Side-chain choices in a nanobody against a bacterial cytotoxin

The target, a bacterial cytotoxin: MHIPDNLTKKLKNKKKLSAPIKEKFLWCLDLLTKNPQHPSLRNKTIKGTMNTWEFSINKNYRCIYRKEKEEIYILAIVKHEDAF

The starting nanobody (VHH): EVQLVESGGGVVQPGGSLRLSCAASGFTISDYAMYWYRQAAGIERELIASISSVGDIYYVDSVKGRFTISRDNSENTMYLQMNSLRAEDTGLYYCAREKDGIIALSPHIPLDLDYWGQGTLVTVSS

Here is the predicted structure of the unmutated complex.
């Protein structure tokens, strides 16, 4: 399972994410590579897709990624909106 | 109020060049992933280029090596430099912004876009 090079450097420059969220996201990524079934990840496919997945960072943020063979492509971090 | 205004379209011969601008107001362009789409007559819009808030750039294969996306944060404006234009590049060119709450990190399948410009027409004809 391959994670994109320079992700940590790119994440440092994201002003919209607090340091605790960045740290938790990196912890979750490490966990994903070691134990993708770990219950804290709530790792699952996105309904209606073949190779797009999500995992929970915390109650407010999820990570959207694509999984192709041995590679992971981190697409986005999505803030959950509670307005519903 | 968030607005995106494209300009720079026109009529050009094959092999020619154009530079499109996407002027942004109501938000800071460097805080968002930004996207160029084009739409030929009778076809759905297609993503052709994007730039993330950290400067990661994507191009669709058909424009790689010919188009260059950039932005100037002091002017709050994104650009598309289009060189070696071909007839198949004819269409309406739109810029768009990623939706708040989405923080794009990689080459770039946009998940949701909340604001679009009105488009600028590019016609490549002999």
């Amino acid at each position: 399972m391959h994670i994109p090079d320079n992700l940590t450097k790119k994440l440092k420059n994201k002003k919209k994410l607090s340091a605790p969220i960045k740290e938790k996201f990196l912890w979750c990524l490490d966990l994903l590579t070691k134990n993708p079934q770990h219950p804290s990840l709530r790792n699952k496919t996105i309904k209606g897709t073949m190779n797009t997945w999500e995992f929970s960072i915390n109650k407010n943020y999820r990570c959207i990624y694509r999984k192709e063979k041995e590679e992971i492509y981190i697409l986005a971090i999505v803030k959950h909106e509670d307005a519903f | 109020e968030v607005q995106l205004v494209e300009s720079g379209g026109g009529v050009v011969q094959p092999g020619g060049s154009l530079r499109l601008s996407c002027a942004a107001s109501g938000f800071t362009i460097s805080d968002y992933a930004m996207y160029w789409y084009r739409q030929a007559a009778g076809i759905e819009r297609e993503l052709i280029a994007s730039i993330s808030s950290v400067g990661d750039i994507y191009y669709v294969d058909s424009v790689k090596g010919r188009f260059t996306i950039s932005r100037d944060n002091s002017e709050n404006t994104m650009y598309l430099q289009m060189n070696s234009l071909r007839a198949e590049d004819t269409g309406l060119y739109y810029c768009a912004r990623e939706k708040d709450g989405i923080i794009a990190l990689s080459p770039h399948i946009p998940l949701d876009l909340d604001y679009w410009g009105q488009g600028t027409l590019v016609t490549v004809s002999s």

All structures and outcomes described here were predicted by computation, and none came from an assay. Residues are numbered sequentially along each chain, not by an antibody scheme.

The site had two parts. One was a lysine-rich helix and loop of the target, carrying Lys10, Asn13, Lys14 and Lys16, which met the binder's CDR2 and CDR1. The other was a largely hydrophobic target strand, Ile74 to Lys79, which paired with CDR3 through backbone hydrogen bonds. The binder's Ile103 and Leu105 rested between the two. Each mutant was made from, and compared with, the best design so far, called the incumbent.

1. Ser53→Pro changed a CDR2 residue that only grazed target Lys14. The mutant ranked lower and was dropped. It gave no reliable pose, so contacts could not explain the result, though proline may have distorted the loop.

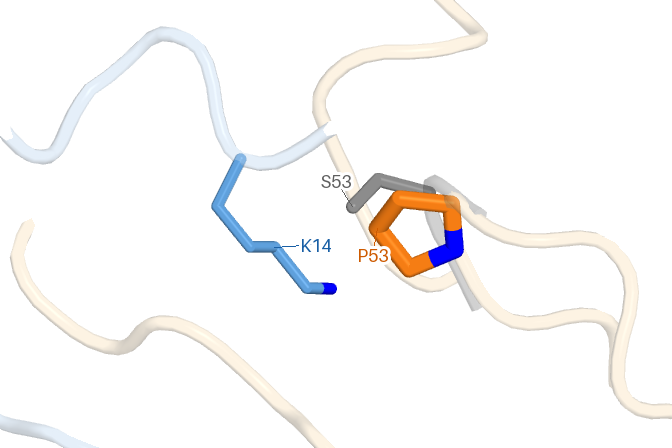
Ser53→Pro beside target Lys14, with the old side chain in gray, the new one in orange and the target's residues in blue. Dashes in these pictures mark polar contacts in a single prediction; the discussion ignores those that don't recur across predictions.

2. Val54→Asp replaced a CDR2 side chain that lay against target Lys10 and Asn13. This mutant scored far above the incumbent and took its place. Asp54 packed against target Asn13 and Lys14, and binder Asp56 gained a salt bridge to Lys14. An acid probably suited this positive surface better than a hydrophobic group did.

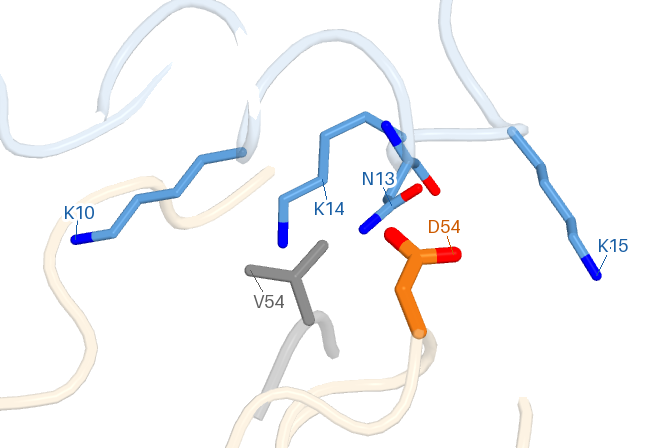
Val54→Asp with target Lys10, Asn13, Lys14 and Lys15.

3. Ser53→Asp and Gly101→Asn came together. Ser53 had no stable contact, while Gly101 in CDR3 shared a backbone hydrogen bond with target Lys79. The pair ranked higher and was kept. Asp53 formed a salt bridge to target Lys14. Asn101 retained the backbone bond, packed against target Lys79 and Glu81, and added a hydrogen bond to each. Either substitution, or both, could have been responsible.

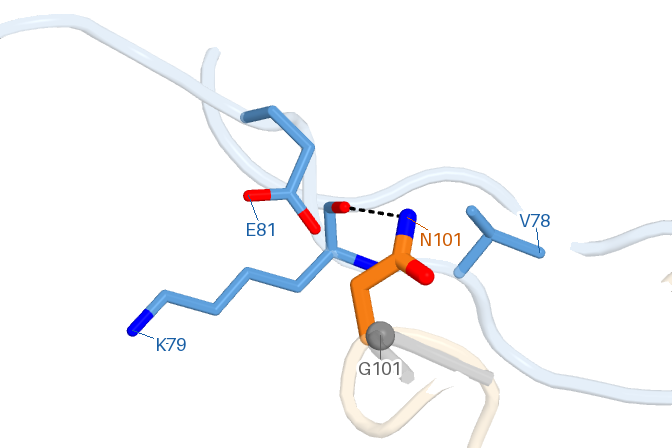
Gly101→Asn with target Val78, Lys79 and Glu81.

4. Ile102→Val shortened a CDR3 residue in light contact with target Ala76, Ile77 and Val78. It scored below the incumbent, so isoleucine stayed. Valine brushed the same residues and target Lys16, while binder Leu105 lost a backbone hydrogen bond to target Lys10. The loop may have shifted, but the local contacts gave no clear explanation.

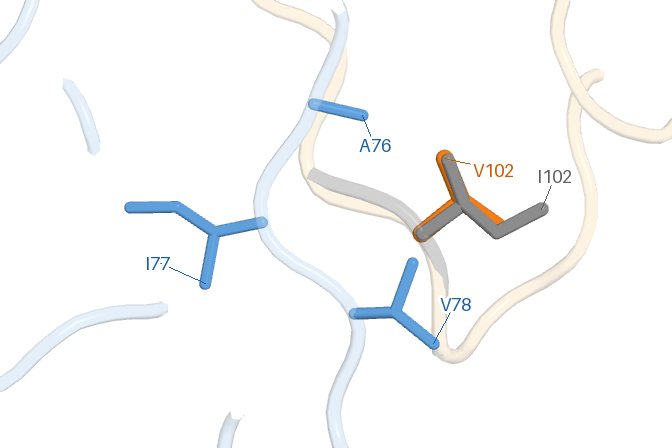
Ile102→Val with target Ala76, Ile77 and Val78.

5. Ile109→Leu moved the branch of a CDR3 side chain resting on target Arg66 and Leu75. The ranking was about the same, and the incumbent remained. Leucine held only Leu75, suggesting that the Arg66 contact mattered little.

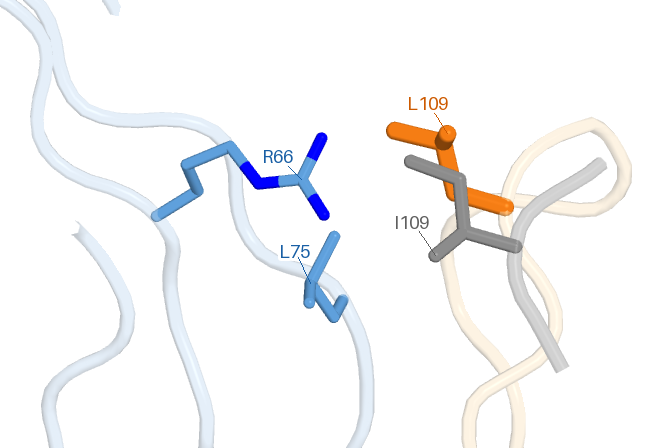
Ile109→Leu with target Arg66 and Leu75.

6. Ser106→Gly removed a CDR3 side chain that hydrogen-bonded to the backbone of target Ile74 and touched target Leu75. The mutant ranked lower and was set aside. Glycine kept only the backbone pairing with Leu75, and binder Ile109 also lost its contact there. Reduced packing on Leu75, or a more flexible loop, was the likely cost.

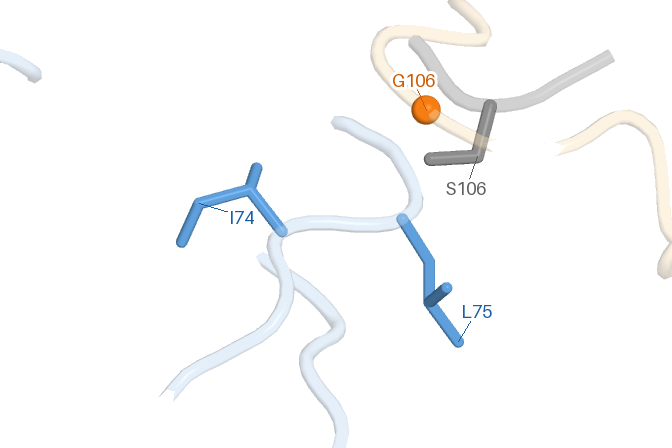
Ser106→Gly with target Ile74 and Leu75.

7. Asp54→Gln exchanged an acid that packed against target Asn13 and Lys14 and by now formed a salt bridge to the latter. The result scored below the incumbent, which kept its aspartate. Glutamine touched Asn13 and hydrogen-bonded to the backbone of target Lys10, but the bridge was gone, as was the one from binder Asp56 to Lys10. With both valine and glutamine ranking under aspartate, negative charge appeared to matter more than polarity alone.

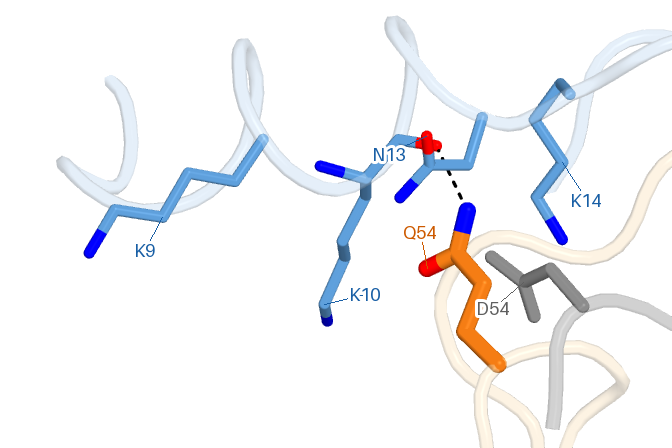
Asp54→Gln with target Lys9, Lys10, Asn13 and Lys14.

8. Ser52→Asp in CDR2 was combined with Ala104→Pro in CDR3. Ser52 scarcely reached target Lys14, and Ala104 hydrogen-bonded to that lysine through its backbone. Ranking higher, the double mutant became the incumbent. Asp52 formed a salt bridge to Lys14, Pro104 preserved the backbone bond, and binder Asp53 gained a bridge to target Lys16. Added charge or a stiffer CDR3 may have helped, but the two were not tested apart.

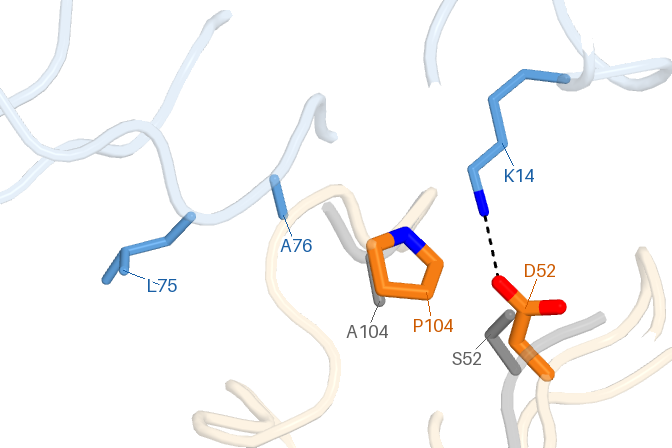
Ala104→Pro and Ser52→Asp with target Lys14, Leu75 and Ala76.

9. Asn101→Leu put a hydrocarbon in place of an amide that touched target Lys79 and Glu81 and hydrogen-bonded to the Lys79 backbone. This one ranked lower and was not carried forward. Leucine kept the packing and the backbone pairing but lost the side-chain bond, and binder Asp53 lost its bridge to target Lys16. A nonpolar group was probably a poor match for two charged neighbours.

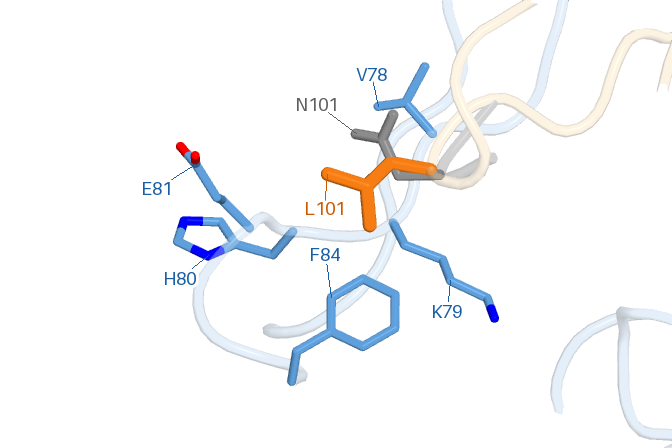
Asn101→Leu with target Val78, Lys79, His80, Glu81 and Phe84.

10. Leu105→Ile reshaped a CDR3 side chain nestled among target Leu7, Leu11, Lys14, Ile74, Ala76 and Ile77. The mutant scored level with the incumbent, and leucine stayed. Isoleucine no longer reached Leu7, Leu11 or Ile77, but kept the other contacts and the backbone bond to target Leu75. The patch seemed to tolerate a different hydrophobic shape.

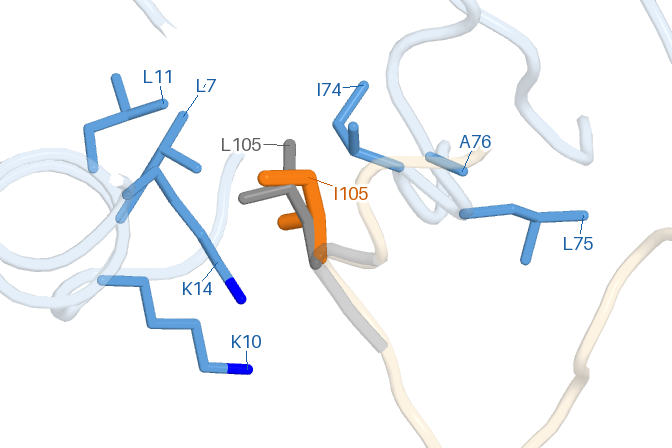
Leu105→Ile with target Leu7, Leu11, Lys14, Ile74, Ala76 and their neighbours.

11. Asp31→Ile in CDR1 came with Pro107→Gly in CDR3. The backbone of Asp31 hydrogen-bonded to target Lys16, and Pro107 skimmed target Lys10. The ranking hardly moved, and neither was adopted. Ile31 kept the bond, which needed no particular side chain, and Gly107 made no lasting contact. Binder Asp53 lost its bridge to Lys16 at no evident net cost.

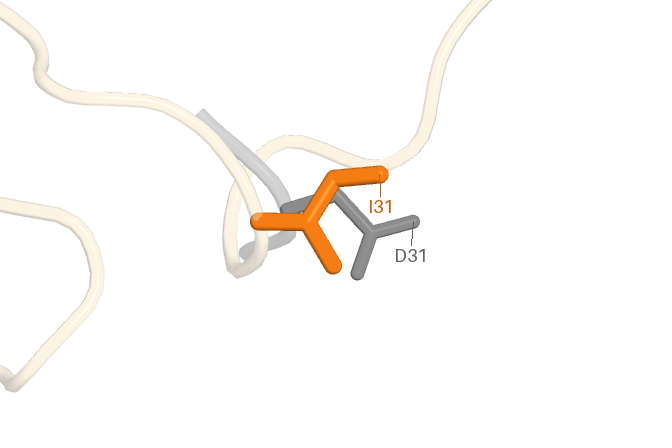
Asp31→Ile, with no target residue near enough to be drawn.

12. Asp56→Glu lengthened a CDR2 acid that formed a salt bridge to target Lys10. It ranked alongside the incumbent and was not retained. Glutamate hydrogen-bonded to target Asn13 instead. Keeping the loop's charge may have mattered more than keeping that particular pair.

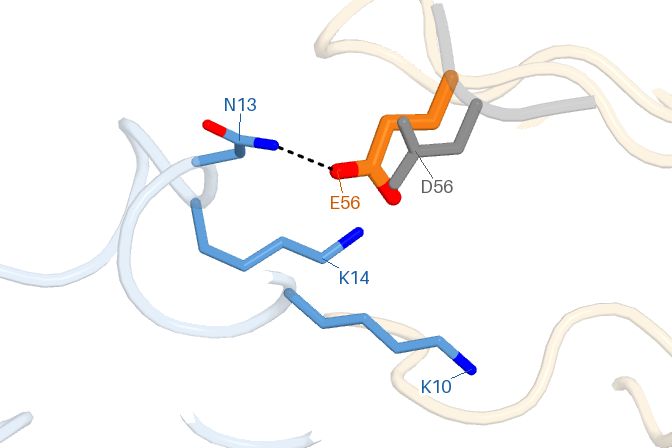
Asp56→Glu with target Lys10, Asn13 and Lys14.

13. Asp56→Glu was next paired with Ser106→Met. Asp56 bridged to target Lys10, while Ser106 bonded to the backbones of target Ile74 and Leu75 and leaned on Leu75. The outcome was roughly a tie, leaving the incumbent in place. Glu56 only brushed Lys10. Met106 lost the Ile74 bond but kept the backbone pairing and packed against target Tyr73 and Leu75. Set beside the glycine mutant, this suggested that a side chain against Leu75 counted for more than serine's hydroxyl.

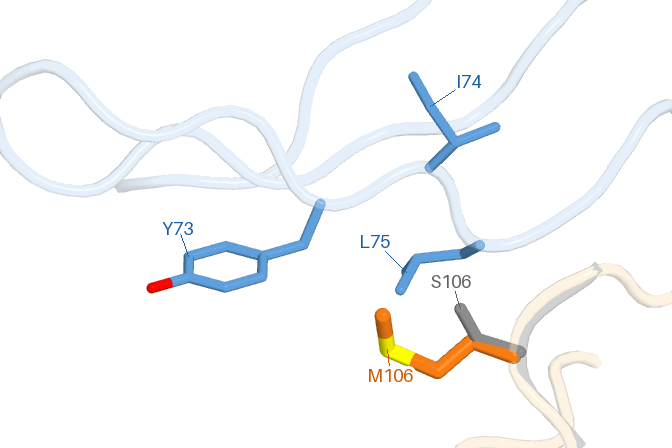
Ser106→Met with target Tyr73, Ile74 and Leu75.

14. Asp114→Leu altered a CDR3 residue with no persistent target contact. The mutant scored above the incumbent and replaced it. Leu114 made no such contact either. Elsewhere, binder Ile102 and Pro110 gained packing on target Val78 and Leu75, respectively, and binder Asp54 traded packing on target Lys14 for a hydrogen bond to Asn13. Binder Asp31 and Asp53 lost their bonds to target Lys16. The benefit was presumably indirect, perhaps through the shape of CDR3.

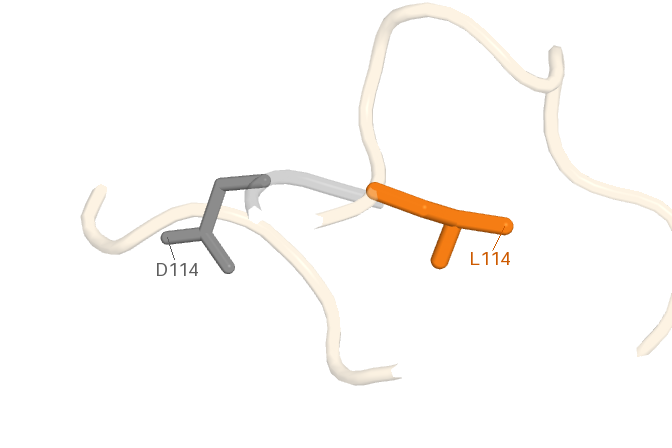
Asp114→Leu, with the old binder laid onto the new pose and no target residue near enough to be drawn.

15. Asn101→Gln extended the amide that lay against target Lys79 and hydrogen-bonded to its backbone. The two designs ranked about equally, so asparagine stayed. Glutamine kept the packing and backbone pairing without the side-chain bond. Since leucine had also lacked that bond and ranked lower, polarity seemed the more important property.

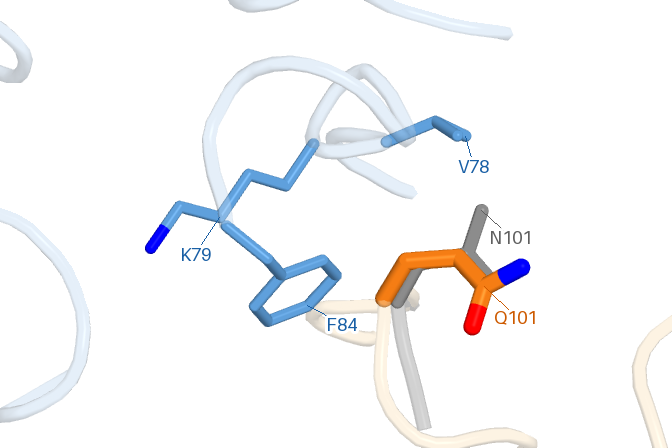
Asn101→Gln with target Val78, Lys79 and Phe84.

16. Tyr32→His swapped a CDR1 ring that made glancing contact with target Lys16. The mutant scored much like the incumbent and was not kept. Histidine was just as peripheral, and a new salt bridge from binder Glu98 to Lys16 brought no apparent advantage.

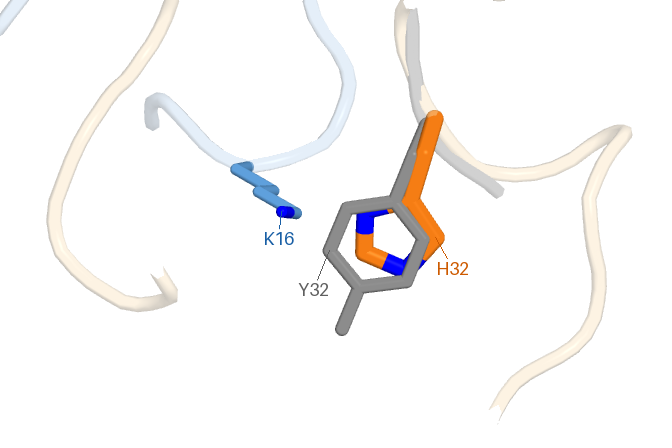
Tyr32→His with target Lys16.

17. Leu105→Trp enlarged the side chain then packed among target Leu7, Leu11, Lys14, Phe25, Ile74 and Ile77. The ranking was essentially unchanged, and the incumbent stood. Tryptophan kept all of these but Ile77, added packing on target Lys10 and Leu75, and hydrogen-bonded to target Asp5 and, through its backbone, Lys10. However, binder Asp52 and Asp53 lost their salt bridges, so losses in CDR2 may have offset the gains.

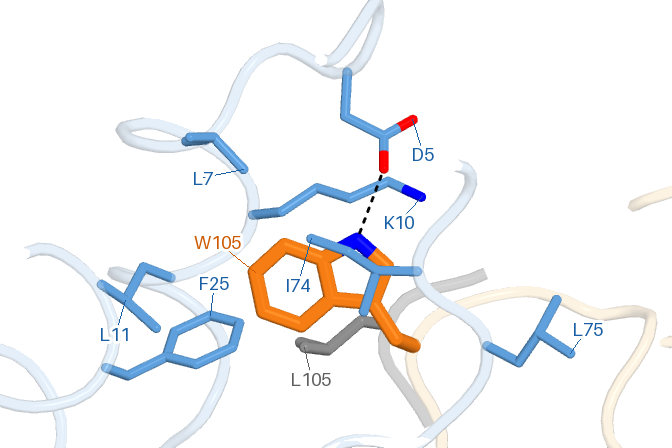
Leu105→Trp with target Asp5, Leu7, Lys10, Leu11, Phe25, Ile74 and Leu75.

18. Asp31→Ser removed a CDR1 charge that by then only grazed target Lys16. It scored on a par with the incumbent and was not adopted. Serine touched Lys16 just as lightly, consistent with a minor role for this side chain.

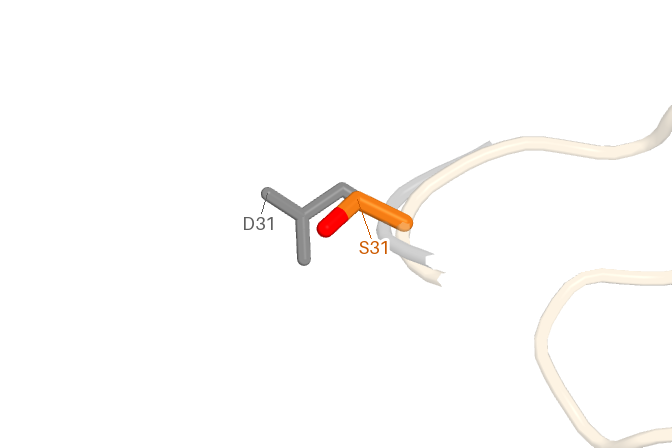
Asp31→Ser, with no target residue near enough to be drawn.

The best design overall was mutant 14, which ranked far higher than the start and had a confidently predicted interface. It carried Ser52→Asp, Ser53→Asp, Val54→Asp, Gly101→Asn, Ala104→Pro and Asp114→Leu.

Its sequence: EVQLVESGGGVVQPGGSLRLSCAASGFTISDYAMYWYRQAAGIERELIASIDDDGDIYYVDSVKGRFTISRDNSENTMYLQMNSLRAEDTGLYYCAREKDNIIPLSPHIPLDLLYWGQGTLVTVSS

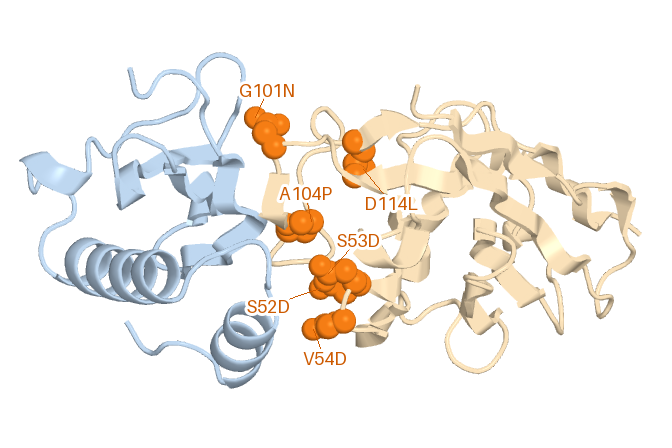
The whole final complex, with the target in pale blue, the binder in pale orange and the side chains that differ from the start as orange spheres.

The predictions favored a binder with an acidic CDR2 facing target Lys10, Asn13 and Lys14. Aspartate at binder position 54 had the clearest support. Those at 52 and 53 formed salt bridges but arrived with other substitutions, and either acid served at 56.

Along the target strand, the predictions favored a CDR3 paired through the backbone at binder positions 101, 103, 105 and 106. Its preferred side chains were a polar amide at 101, isoleucine over valine at 102, a sizeable hydrophobic residue at 105, and one at 106 able to rest on target Leu75. Binder Ile103 and Pro110 supplied further packing but were never varied. Proline fitted at 104, and leucine outranked aspartate at 114 without steadily touching the target.

The choices predicted to be worth avoiding in the binder were proline at 53, valine or glutamine at 54, leucine at 101, valine at 102 and glycine at 106. Extra bulk at 105 offered no predicted gain when it came at the expense of the CDR2 salt bridges.